# Designing a nanobody against a Synechococcus cAMP phosphodiesterase

The target is a cAMP phosphodiesterase from an unclassified Synechococcus.

Target sequence: MRKYFFSVALLANSLLFGSAPVLAQSAAGGTKPATANDINTYMTISIVTFCEARGQGISFDKSIPVALAGQASAVFQKHGGVVPGSSQPLTEEQFFKTSPFMLVGGAMKVCKDQVPADQQKKFEKAAAELKARSKK

Starting nanobody, numbered sequentially along the chain: EVQLVESGGGLVQTGDSLRLSCAASGSTSGIVLSAWFRQAPGKQRELVARVTILDKTYYADFAKVRFTISRDTAKQTVYLQMSSLRPEDTAVYYCAVSNVYLDYWGQGTQVTVSS

Here is the predicted structure of the unmutated complex.
């Protein structure tokens, strides 16, 4: 999706001129917005889980959702989908569309040999295109 | 935001050992990769060693026998133990860490090895 910037921009976050004061965090009565530390922790857990699943022989395409399931639970149940750099809560569709890219990026750093060669090339191409686009 | 402070550099003689330290502070959760790089005068910065949060290591060829990278997670510190130092190891040594999103660099510590 061309809105990978939305989730990746979660990290770069730029565009959302925040006039939005509290970024919806006040609306969630029973949930608290995720901090950057929360998201970093969840993604680190997902990366380690992916690496272990691959080492146990689980296929790449099954290892991705397995690794993200716990992170999704925390993001939505604990945080109401409210993450840093987003003006509105994420939907589950947005989360599962964009988080695999970040997960594979972390896996390329932590357990590159557990990422199939075609998936490594796919990631590198997508990352290069994203970097080229951000120079504008 | 992560801040990195290198220490342990200095002037030593050929054959000596040094241990470099890199202390990380700030938002250190999510660091998945730590590394040491070096840059000698007139040369490009080059990887020396790296270690992942799974304790998997990689060493440049020149470092495989003489250098050891390690982590102390309780202190948020990464070490480079250097042994059998040679004049060609003279360089500024930089610590770097990465989370999934960003890379962070220290300011560097000078290592000078005299003959």
């Amino acid at each position: 999706m061309r809105k990978y910037f939305f989730s990746v921009a979660l990290l770069a976050n730029s565009l959302l001129f925040g006039s939005a004061p509290v970024l919806a965090q006040s609306a969630a009565g029973g949930t608290k917005p995720a901090t950057a530390n929360d998201i970093n922790t969840y993604m680190t857990i997902s990366i380690v889980t992916f690496c272990e699943a691959r080492g146990q022989g689980i296929s790449f395409d099954k290892s991705i959702p397995v690794a993200l399931a716990g992170q999704a639970s925390a993001v939505f149940q604990k945080h109401g989908g409210v993450v840093p750099g987003s003006s509105q809560p994420l939907t589950e569709e947005q989360f599962f569309k964009t988080s695999p890219f970040m997960l594979v990026g972390g896996a390329m750093k932590v357990c590159k040999d557990q990422v199939p060669a075609d998936q490594q090339k796919k990631f590198e191409k997508a990352a290069a295109e994203l970097k080229a686009r951000s120079k504008k | 935001e992560v801040q990195l402070v290198e220490s342990g550099g200095g002037l030593v003689q050929t054959g000596d050992s040094l241990r470099l330290s890199c202390a990380a502070s700030g938002s250190t959760s999510g660091i998945v990769l730590s590394a040491w790089f070096r840059q000698a005068p007139g040369k490009q910065r080059e990887l020396v060693a790296r270690v992942t949060i799974l304790d998997k290591t990689y060493y440049a060829d020149f470092a495989k026998v003489r250098f050891t990278i390690s982590r102390d997670t309780a202190k948020q510190t990464v070490y480079l133990q250097m042994s059998s130092l040679r004049p060609e190891d003279t360089a500024v040594y930089y610590c770097a860490v990465s989370n999934v999103y960003l890379d962070y660099w220290g300011q560097g510590t000078q290592v000078t090895v005299s003959s």

All structures and binding outcomes here are computer predictions, not measurements.

## 1. What happens when the binder takes S27F, L54S and Y101L?

This variant ranks far lower than the start and is set aside. Originally, binder L54 in CDR2 rests against target V48, C51 and V110, Y101 in CDR3 meets target M102, and S27 in CDR1 has no regular partner. The variant cannot be placed reliably, perhaps because small, polar serine leaves a hydrophobic patch uncovered.

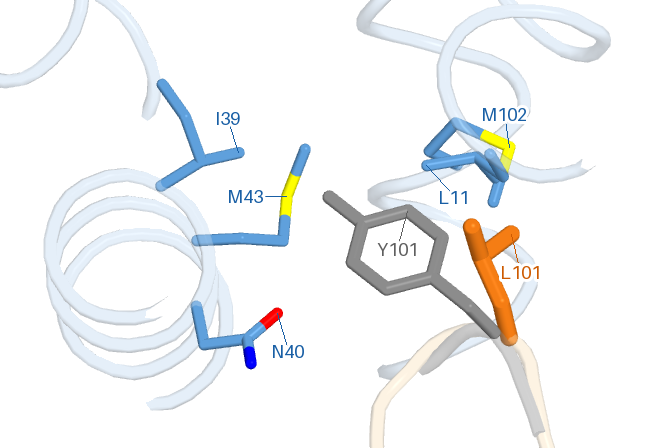
Y101L, with the old side chain gray, the new one orange and target residues, including I39, N40 and M102, blue. Only one of the repeated predictions is pictured each time, with dashes for its possible hydrogen bonds; the description keeps to bonds found in a majority of the models.

## 2. How do T52A and D103E fare?

The pair is computed to be strongly unfavorable. Binder T52 in CDR2 normally touches target V110, while D103 in CDR3 forms a salt bridge with target K109. No dependable complex emerges, but alanine offers less packing surface, and the longer glutamate may misplace the charge.

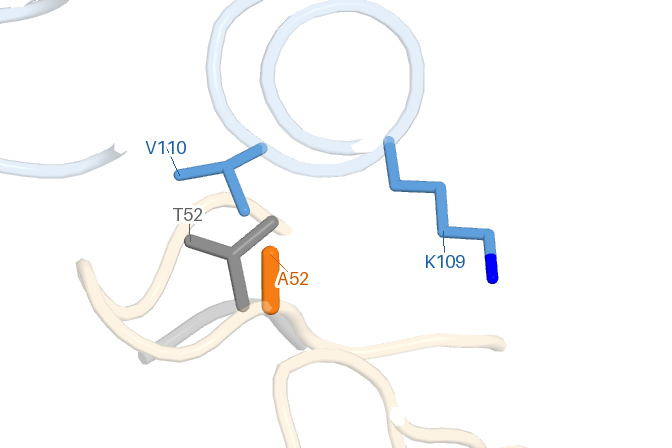
T52A with target K109 and V110.

## 3. What do S27H, G30S and Y101K do?

They come out behind the start in the prediction, with no settled binding position. In the original CDR1, G30 grazes target N40 and T44, and S27 is unengaged. Lysine at binder position 101 may be a poor substitute for a ring against target M102.

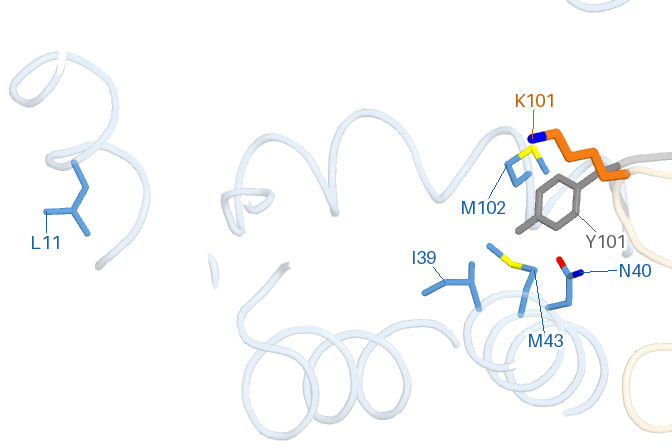
Y101K with target I39, N40 and M102.

## 4. What if Y101L comes with S29P?

The modelled interaction gets weaker. Binder S29 in CDR1 gives up its hydrogen bond to target N37, as proline has no hydroxyl, and position 101 leaves target M102. Neither replacement finds a lasting partner, and the start remains the best design so far.

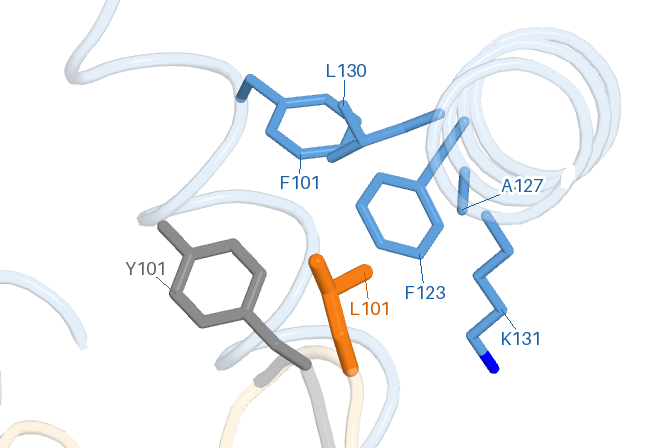
Binder Y101L with target F101, F123 and L130.

## 5. How do V32I and L102K compare?

This variant ranks higher and becomes the best design so far. Binder V32 in CDR1 touches target K109 and V110; isoleucine, one carbon larger, also reaches I47 and G106. Binder position 102 in CDR3 has no consistent contact either way, and S98 loses its packing against target K109. Fuller hydrophobic packing probably explains the gain, though neither change is tested alone.

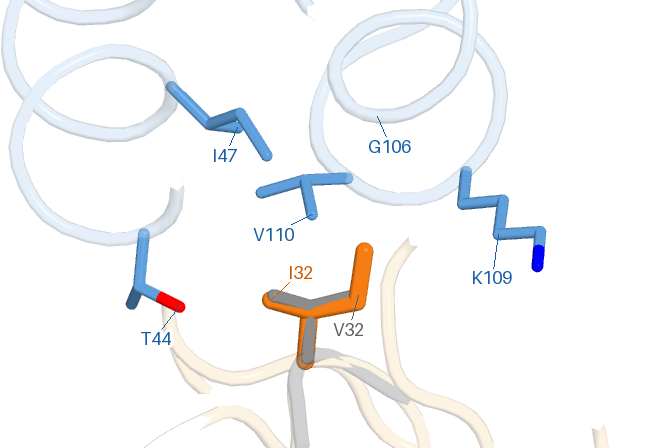
V32I with target I47, G106, K109 and V110.

## 6. What follows from G30S, I32E and I53N?

These are predicted to be highly deleterious, and the binder's placement becomes uncertain. Besides altering the lightly engaged G30, they replace two isoleucines, in CDR1 and CDR2, that lie against target V110. Burying charged or polar groups on that nonpolar surface is probably costly.

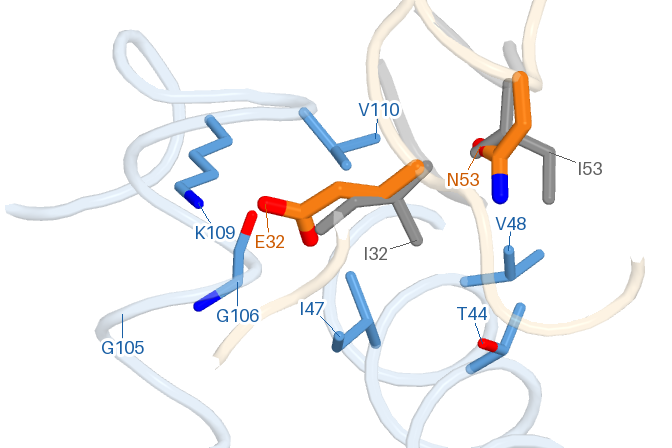
I32E and I53N with target I47, V48 and V110.

## 7. What is the effect of L33Y and N99Y?

The variant falls far behind in the prediction. In CDR1, Y33 leans on target K109, which leucine only brushes. In CDR3, Y99 keeps a backbone hydrogen bond to that lysine, and S98 gains a hydrogen bond to it. These contacts do not explain the drop.

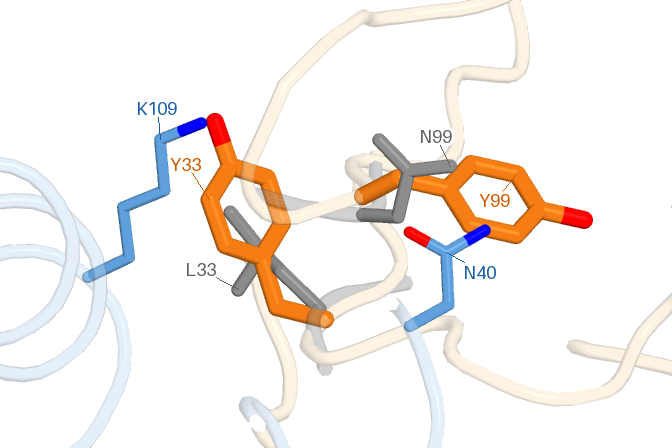
N99Y and L33Y with target N40 and K109.

## 8. Where do L33I and Y101L rank?

They rank lower than the best design so far. Binder I33 engages target K109 more fully, but L101 keeps only target M102, whereas tyrosine in this design also covers N40. A flat ring may span this surface better than leucine.

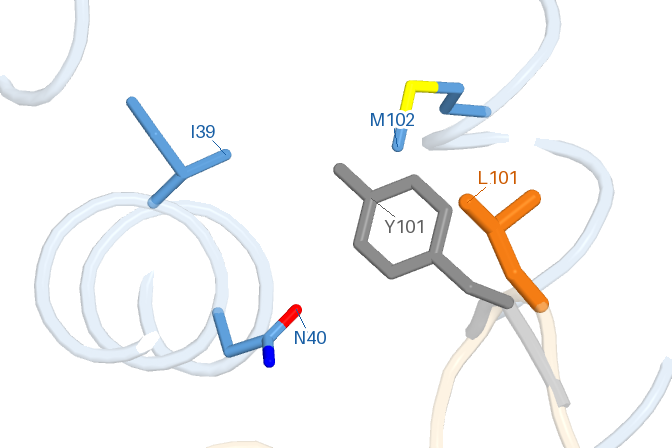
Y101L with target I39, N40 and M102.

## 9. How does CDR2 respond to I53V, L54Y and K56G?

The modelled interaction becomes much weaker, with no trustworthy arrangement. Beforehand, binder I53 and L54 cover the target patch around V110, and K56 pairs with target D113. Glycine cannot make that salt bridge, and tyrosine may crowd target V48 and C51.

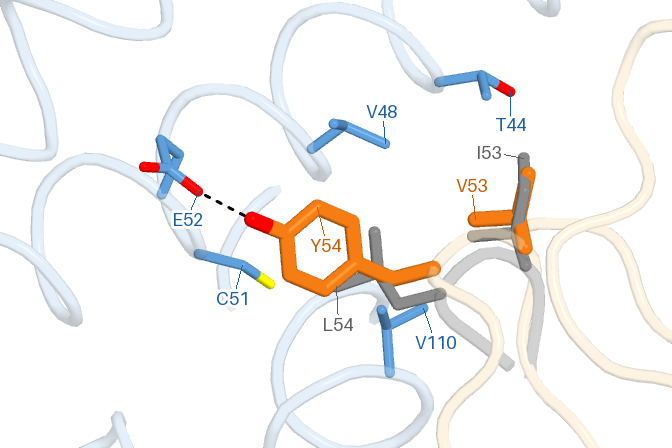
L54Y and I53V with target V48, C51 and V110.

## 10. What comes of G30S, I31G and Y101F?

The combination is computed to be favorable, and all three carry forward. Without the hydroxyl, binder F101 adds target A36 and I39 to N40 and M102. Binder S30 and V100 gain backbone hydrogen bonds to target N40, and N99 and V100 settle against it. Three binder contacts disappear: S29 with target T41, I32 with I47, and N99 with K109.

Binder position 31 stays unengaged, though glycine may let CDR1 adjust. Credit cannot be divided, and G30S also appears in two lower-ranked variants.

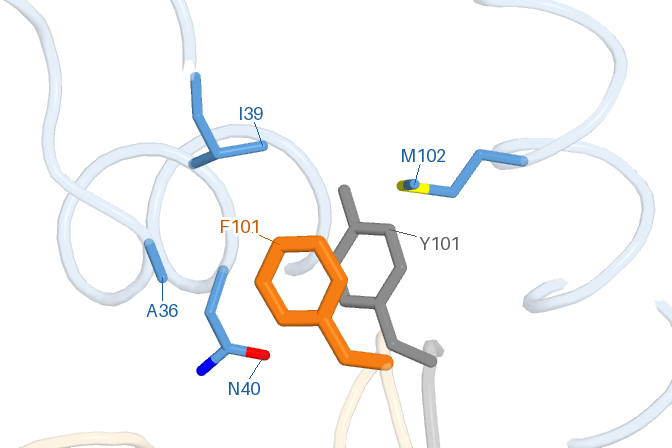
Y101F with target A36, I39, N40 and M102.

## 11. What about T52N and D103N?

This variant ranks much lower. Binder N52 stays against target V110 and adds a hydrogen bond to its backbone. However, neutral N103 loses the salt bridge to target K109, and binder K56 loses its own to D113. Those losses plausibly outweigh the new bond.

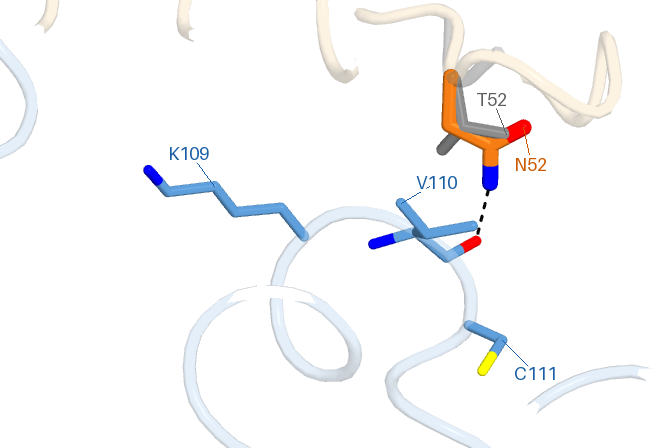
T52N with target K109, V110 and C111.

## 12. How do I53V and S98V perform?

Together they are predicted to be deleterious. Binder V53 touches target V48 as well as V110, while position 98 in CDR3 still only skims target K109. Binder D103 loses its salt bridge to that lysine, an indirect effect that may explain the decline.

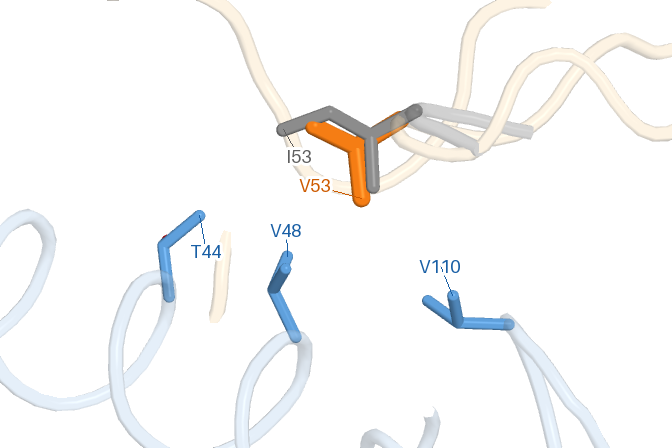
I53V with target T44, V48 and V110.

## 13. What results from K56I and D103W?

The prediction puts this variant far behind and gives it no clear binding position. Hydrophobic side chains replace the binder's charged partners for target D113 and K109. Neither can form a salt bridge, again suggesting that these pairings matter.

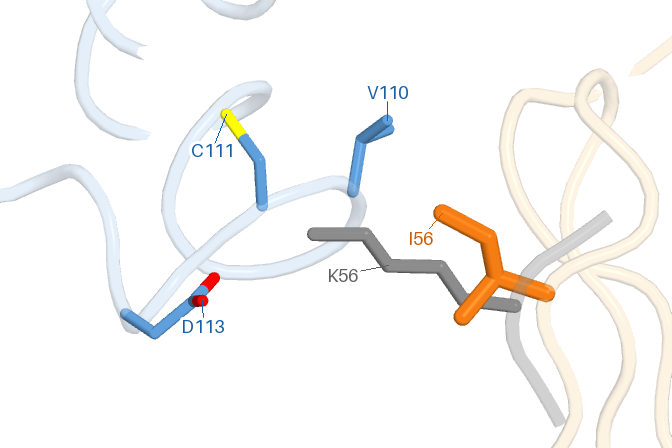
K56I with target V110, C111 and D113.

## 14. What do S29A and Y58E bring?

The modelled interaction gets stronger, and both changes are kept. Binder A29 loses serine's hydrogen bond to target N37, but neighboring T28 now nestles against target A36, N37 and N40, while binder N99 leaves N40. Position 58 in CDR2 has no stable partner before or after. A shift in CDR1 may be responsible, although an effect of E58 remains possible.

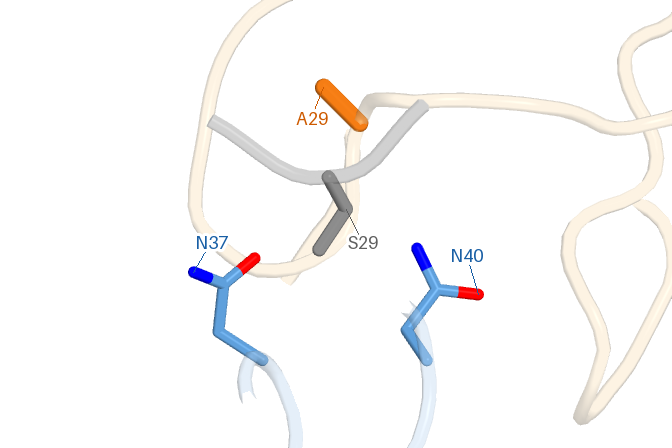
S29A with target N37 and N40.

## 15. How do L33P, S98K and F101W turn out?

They are computed to be very unfavorable, leaving no reliable complex to inspect. Proline may distort CDR1 where L33 meets target K109, and binder K98 could repel that same lysine. Tryptophan may be too large for phenylalanine's place among target A36, I39, N40 and M102.

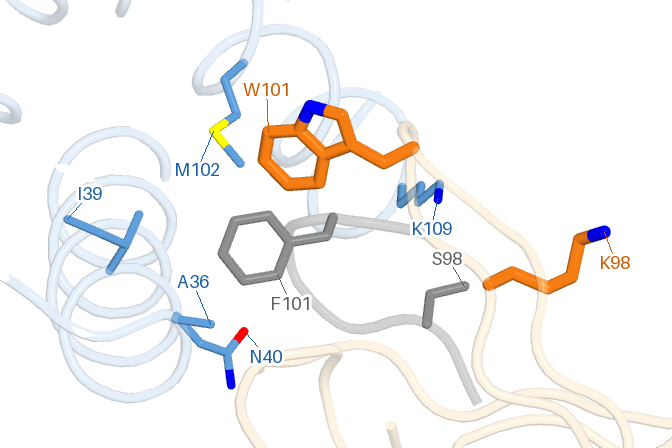
F101W and S98K with target I39, N40, M102 and K109.

## 16. What happens with T28I, I32V and T52N?

The variant ranks far lower and is not kept. Binder I28 loses threonine's contacts with target A36, N37 and N40, and V32 keeps target T44 and V110 but loses G106. Binder N52 gains hydrogen bonds to the target backbone at K109 and V110, yet R50 loses its own to K109, and V100 leaves target T44. The new bonds apparently cannot offset these losses.

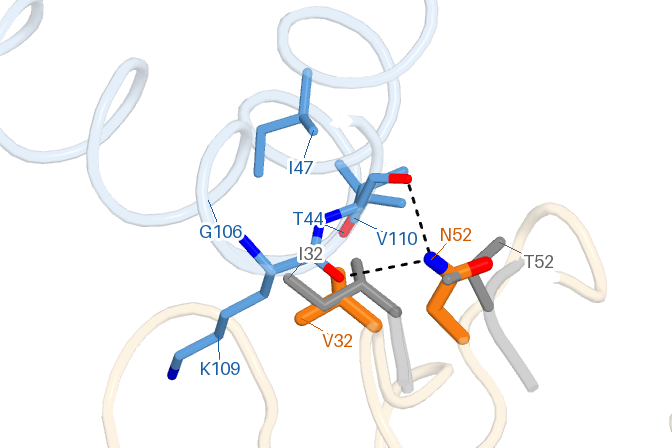
I32V and T52N with target T44, G106, K109 and V110.

## The best design and what the target favors

Variant 14 is the best overall, ranking far higher than the start with a confidently predicted interface. It carries S29A, G30S, I31G, V32I, Y58E, Y101F and L102K.

Final sequence: EVQLVESGGGLVQTGDSLRLSCAASGSTASGILSAWFRQAPGKQRELVARVTILDKTEYADFAKVRFTISRDTAKQTVYLQMSSLRPEDTAVYYCAVSNVFKDYWGQGTQVTVSS

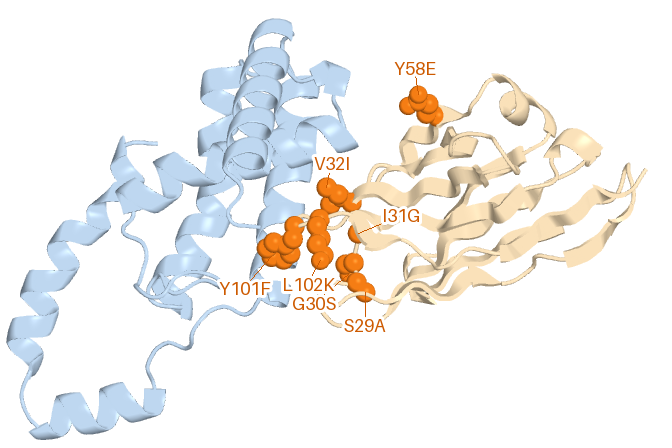
The final complex, with the target pale blue, the binder pale orange and side chains that differ from the start as orange spheres.

The predictions favor aliphatic side chains against the target's helices: binder I32, I53 and L54 around target V110, supported by T52, and L33 against target K109. They also favor phenylalanine at binder position 101 beside target I39 and M102, with T28 packing on target N40 and S30 and V100 making backbone hydrogen bonds to it. Complementary charges complete the interface: binder K56 pairs with target D113, and D103 with target K109, whose backbone also bonds to binder R50.

Because every variant combines changes, lessons about single positions are inferences. Still, the predictions argue against polar replacements on the hydrophobic patch, loss of the salt bridges, and leucine, lysine or tryptophan at binder position 101. They favor keeping existing packing and charge pairs over trading them for an extra hydrogen bond.